Student: The target is an Xcc1710-like domain-containing protein from Gammaproteobacteria.

Target sequence: MQLNQDTGEGHYQIRGYDKGSIQVNQKKISHSLIVTPDKLIDPWPPRSLAELHPSHFRDLLALHPSIILLGTGEQLVFPHPALLDVFYRENIGIEVMNNGAACRTYAVLMSEGRQVAAALLIAG

Starting minibinder: MSRVYRELAEAFEKLPAEQAIEVLHEILRSYERGFRNGRISAEEYDKAAEALLELIEREERRARQ

Tutor: All structures and binding effects discussed here come from computer predictions rather than measurements.

Student: The binder's Phe12, in its first helix, rests against target Val108. What does Phe12Leu do?

Tutor: It is predicted to boost binding and becomes the running best. Leucine still meets Val108, so a smaller, nonaromatic side chain may simply fit better there.

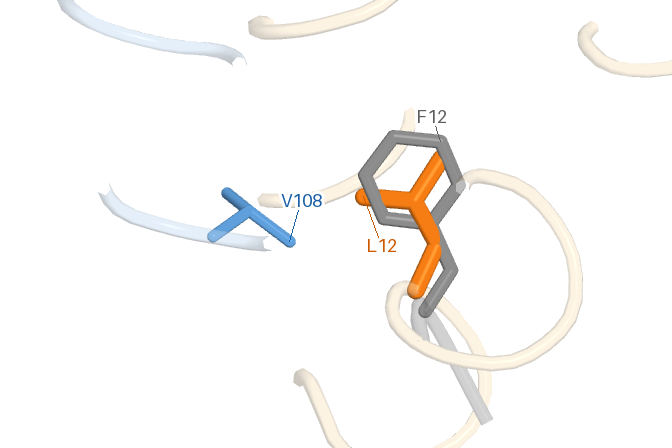
Phe12Leu beside Val108, with the old side chain gray, the new one orange and target residues blue. Each close-up shows one of several predicted models, with close polar atoms joined by dashes; only those that persist from model to model count as bonds in the text.

Student: And Ser2Arg + Tyr31Trp + Ile40Met? Ser2 hydrogen-bonds to target Glu95, Tyr31 touches Leu76 and bonds to Val96's backbone, and Ile40 lies against Leu76 and Phe78.

Tutor: Predicted binding is greatly diminished. Arg2 finds no lasting partner, Trp31 keeps the backbone bond but trades Leu76 for Glu95, and Met40 retains both neighbors. The first two changes may be responsible, but neither is isolated.

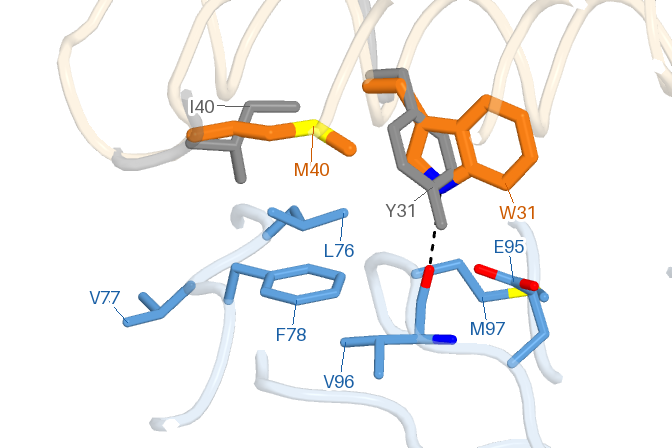
Tyr31Trp and Ile40Met with target Leu76, Phe78, Glu95 and Val96.

Student: What about Arg3Glu + Ala11Pro? Arg3 touches target Ile67 and hydrogen-bonds to Asn91 and Ser66's backbone, while Ala11 sits against Glu112.

Tutor: The pair is predicted to diminish binding severely, leaving no reliable placement for the binder. Glutamate cannot donate arginine's hydrogen bonds, and proline may disrupt the first helix.

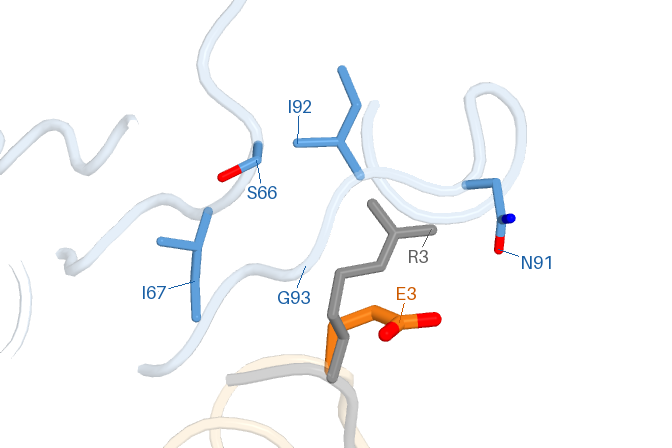
Arg3Glu near target Ser66, Ile67 and Asn91.

Student: Ile27, in the second helix, leans on target Met97. How does Ile27Lys fare?

Tutor: Expected binding diminishes sharply, and the complex becomes uncertain. A charge is probably costly against this greasy patch.

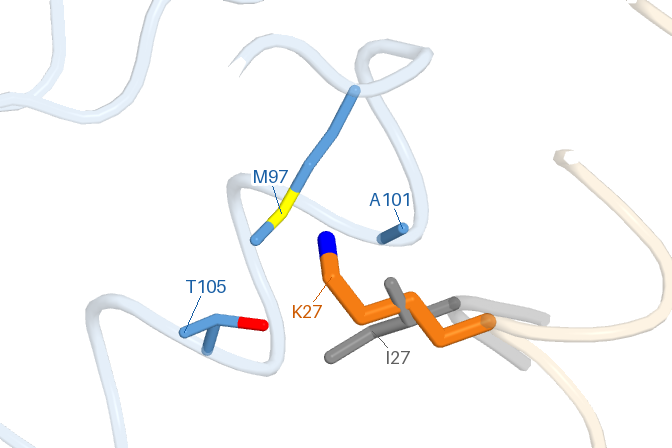
An overlay of Ile27Lys with target Met97, Ala101 and Thr105.

Student: Next is Glu7Asp + Leu8Tyr. Glu7 contacts target Ile67, and Leu8 nestles among Thr105, Val108 and Leu109.

Tutor: Together they are predicted to diminish binding greatly, with no dependable binding arrangement. Tyrosine may be too bulky for leucine's niche, or aspartate too short.

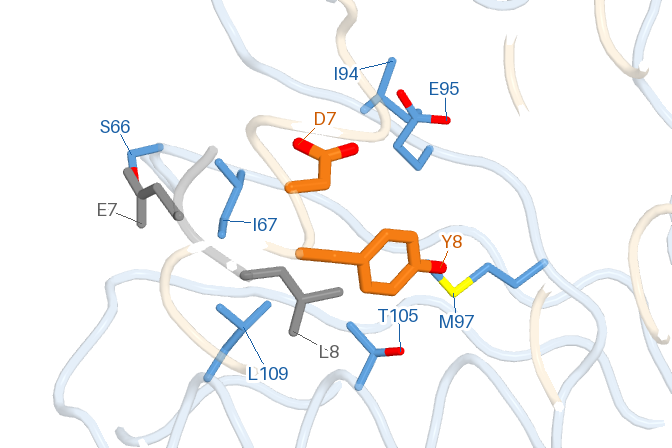
An overlay of Glu7Asp and Leu8Tyr with target Ile67, Thr105 and Leu109.

Student: How about Tyr5Trp + Leu12Tyr? Tyr5 lies against target Glu95, and Leu12 against Val108.

Tutor: Modelled binding is much diminished. Trp5 adds a hydrogen bond to Glu95 and Tyr12 makes one to Thr105, but binder positions 8 and 12 both lose Val108. The new bonds apparently cannot make up for disturbed hydrophobic packing.

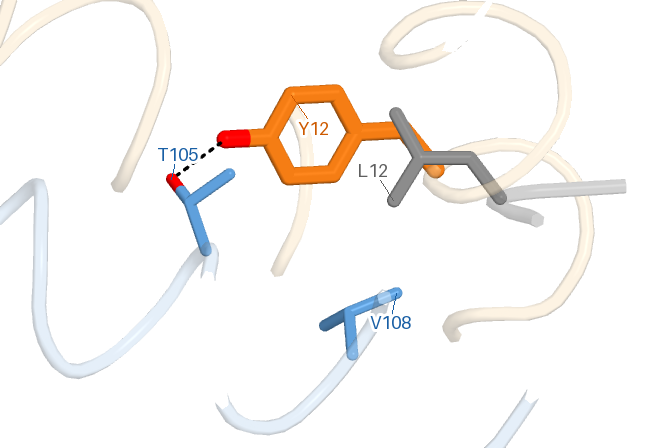
Leu12Tyr with target Thr105 and Val108.

Student: What happens with Glu7Gln alone, at that contact with target Ile67?

Tutor: It is predicted to diminish binding drastically, and the binder's position becomes doubtful. Glutamine is similar in size but neutral, so the charge seems to matter, perhaps because Glu7 can pair with target Arg114, as it does in the starting design.

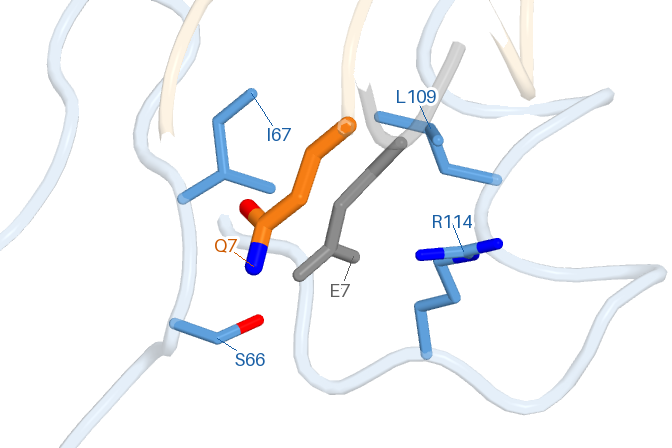
Glu7Gln near target Ile67 and Arg114.

Student: Now Leu8Met + Glu26Val. Leu8 sits among target Thr105, Val108 and Leu109. Glu26 touches Ala101, hydrogen-bonds to Tyr17 and forms a salt bridge with Arg104.

Tutor: The prediction is for greatly diminished binding, with the binder docked differently. Met8 now meets Glu112, while Val26 meets Glu95, Met97 and Thr105. Losing the salt bridge, leucine's fit or both may have unseated it.

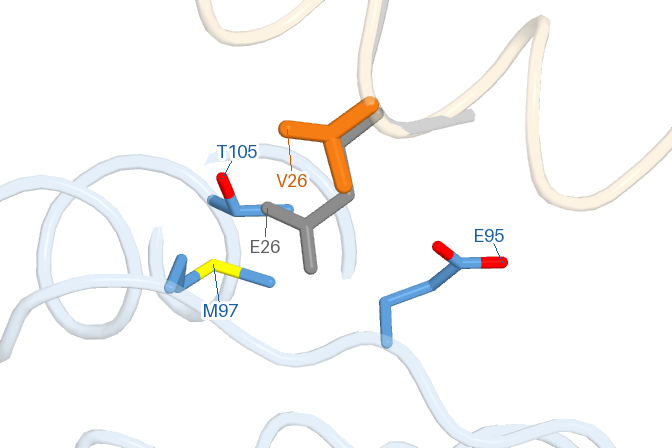
An overlay of Glu26Val with target Glu95, Met97 and Thr105.

Student: Leu15, in the loop after the first helix, also touches target Val108. What does Leu15Phe bring?

Tutor: A predicted boost in binding, so it joins Leu12 in the running best. Phe15 keeps the Val108 contact, and its ring may cover that surface more fully.

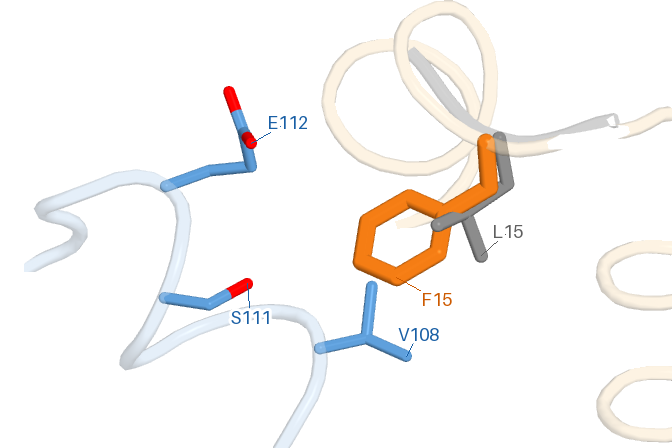
Leu15Phe with target Val108, Ser111 and Glu112.

Student: Gly34, in the second helix, only grazes target Leu76. And Gly34Ile?

Tutor: That is predicted to diminish binding heavily. Ile34 reaches Gln75 and Asn98, but the binder's Arg3 loses Ile67 and its bond to Ser66's backbone. The added bulk probably nudges the whole binder out of place.

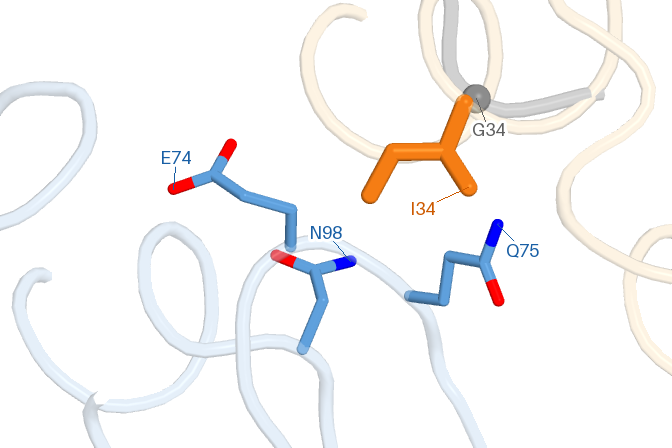
An overlay of Gly34Ile with target Glu74, Gln75 and Asn98.

Student: What of Val23Leu + Glu26Arg? Val23 brushes target Arg104, Thr105 and Val108, while Glu26 touches Ala101 and pairs with Arg104.

Tutor: Computed binding diminishes steeply, and no trustworthy complex emerges. The likelier cause is Arg26, which would put a positive charge beside Arg104, though this step doesn't separate the mutations.

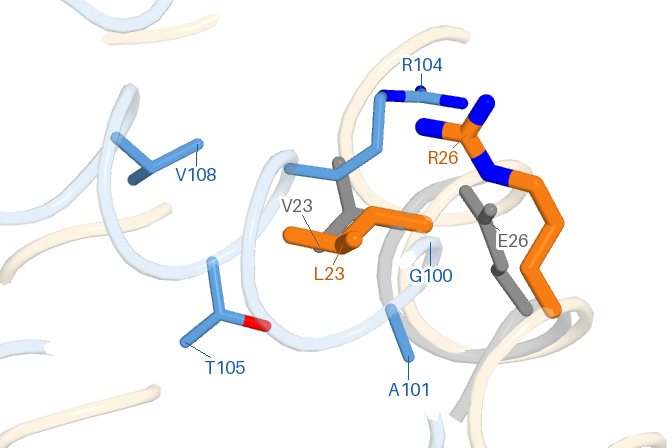
An overlay of Val23Leu and Glu26Arg with target Ala101, Arg104 and Val108.

Student: Then comes Arg3Lys + Asn37Glu. Arg3 contacts target Ser66, Ile67 and Asn91, and Asn37 hydrogen-bonds to Gln75.

Tutor: These are predicted to boost binding, and both enter the running best. Lys3 keeps the backbone bonds to Ser66 and Asn91, swaps Asn91's side chain for Ser66's, and lies along Ile67 and Gly93. Glu37 hardly reaches Gln75, but the binder's Arg39 now touches it and bonds to Leu76's backbone. Either rearrangement could explain the gain.

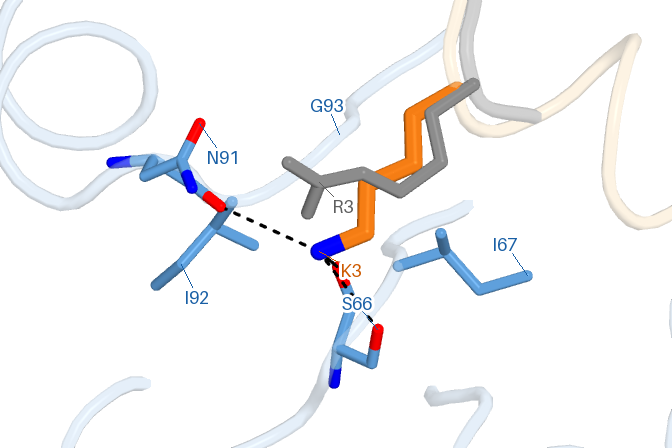
Arg3Lys with target Ser66, Ile67, Asn91 and Gly93.

Student: What does Ile27Leu do at the contact with target Met97?

Tutor: It diminishes predicted binding, though less than lysine does. Leu27 still touches Met97, but the binder's Leu8 loses Leu109 and its Phe15 loses Glu112. Isoleucine's shape seems to matter as well as its greasiness.

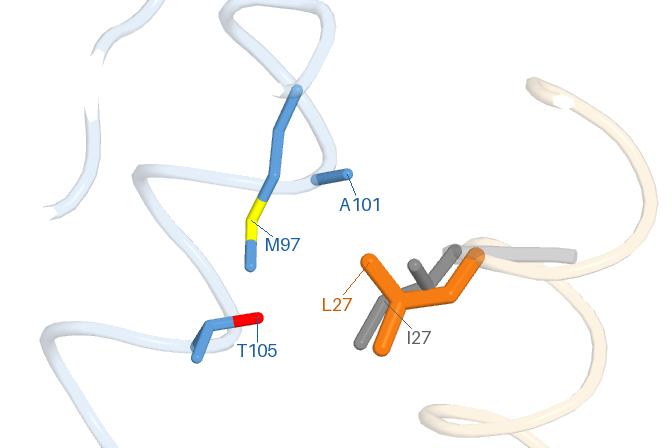
Ile27Leu with target Met97, Ala101 and Thr105.

Student: Ser41, in a binder loop, has no regular contact with the target. What about Ser41Thr?

Tutor: Predicted binding is essentially unchanged, so serine stays. Threonine makes no lasting contact either, which probably explains it.

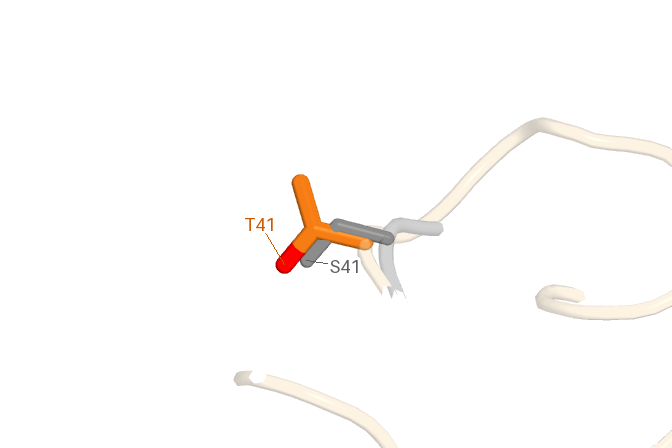
Ser41Thr, with no target residue close enough to draw.

Student: And Ala17Pro? Ala17, at the start of the second helix, is also clear of the target.

Tutor: It is expected to leave binding about level, and the running best keeps alanine. Pro17 stays away from the target, and a helix's first turn often tolerates proline.

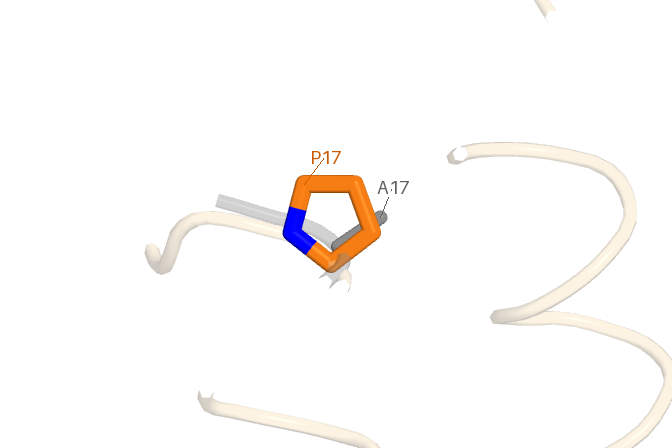
Ala17Pro, with no target residue within drawing range.

Student: How does Tyr5Phe + Val23Leu + Lys47Arg do? Tyr5 touches target Glu95, Val23 now rests on Arg104, and Lys47, in the third helix, has no stable partner.

Tutor: The combination is predicted to boost binding and becomes the running best. Phe5 and Leu23 keep those contacts, while Arg47 forms a salt bridge with Glu95. The binder's Tyr31 also bonds to Glu95, and its Arg39 gains a backbone bond with Phe78, although a few contacts elsewhere disappear. The salt bridge plausibly helps, but no mutation is isolated. Leucine's acceptance at 23 also points to Arg26 as the earlier problem.

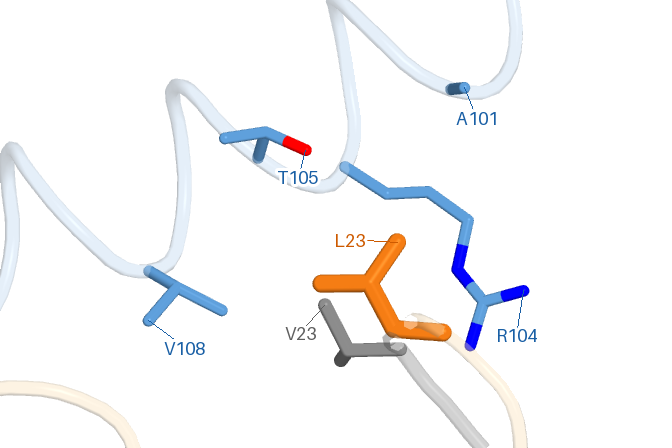
Val23Leu with target Ala101, Arg104, Thr105 and Val108.

Student: Which design is best overall?

Tutor: That one, carrying Arg3Lys + Tyr5Phe + Phe12Leu + Leu15Phe + Val23Leu + Asn37Glu + Lys47Arg. Its interface is modelled with confidence, and its predicted binding is greatly boosted over the start.

Final sequence: MSKVFRELAEALEKFPAEQAIELLHEILRSYERGFREGRISAEEYDRAAEALLELIEREERRARQ

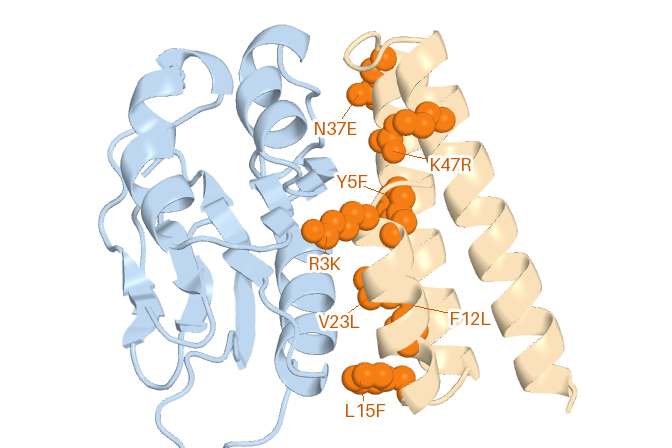
The final complex, with the target pale blue, the binder pale orange and side chains that differ from the start as orange spheres.

Student: So what does this target want from a binder?

Tutor: The predictions favor well-fitted hydrophobic side chains: binder Leu8, Leu12 and Phe15 around target Val108, and Ile27 against Met97. Binder Val4 lies along the target strand from Gly93 to Glu95, while Tyr31 and Ile40 meet Leu76, with glycine at 34 apparently leaving needed room.

Around that core, they favor complementary charges: binder Glu7 and Glu10 for target Arg114, Glu22 and Glu26 for Arg104, Lys14 for Glu112, and probably Arg47 for Glu95. Hydrogen-bond donors suit positions 3 and 39, where lysine and arginine reach the target's backbone.

They disfavor neutralizing Glu7, putting lysine or even leucine at 27, and adding bulk at 34. With less certainty, because those mutations come in combinations, they also argue against replacing Leu8 or Glu26, tyrosine at 12, an acid at 3 and proline within the first helix.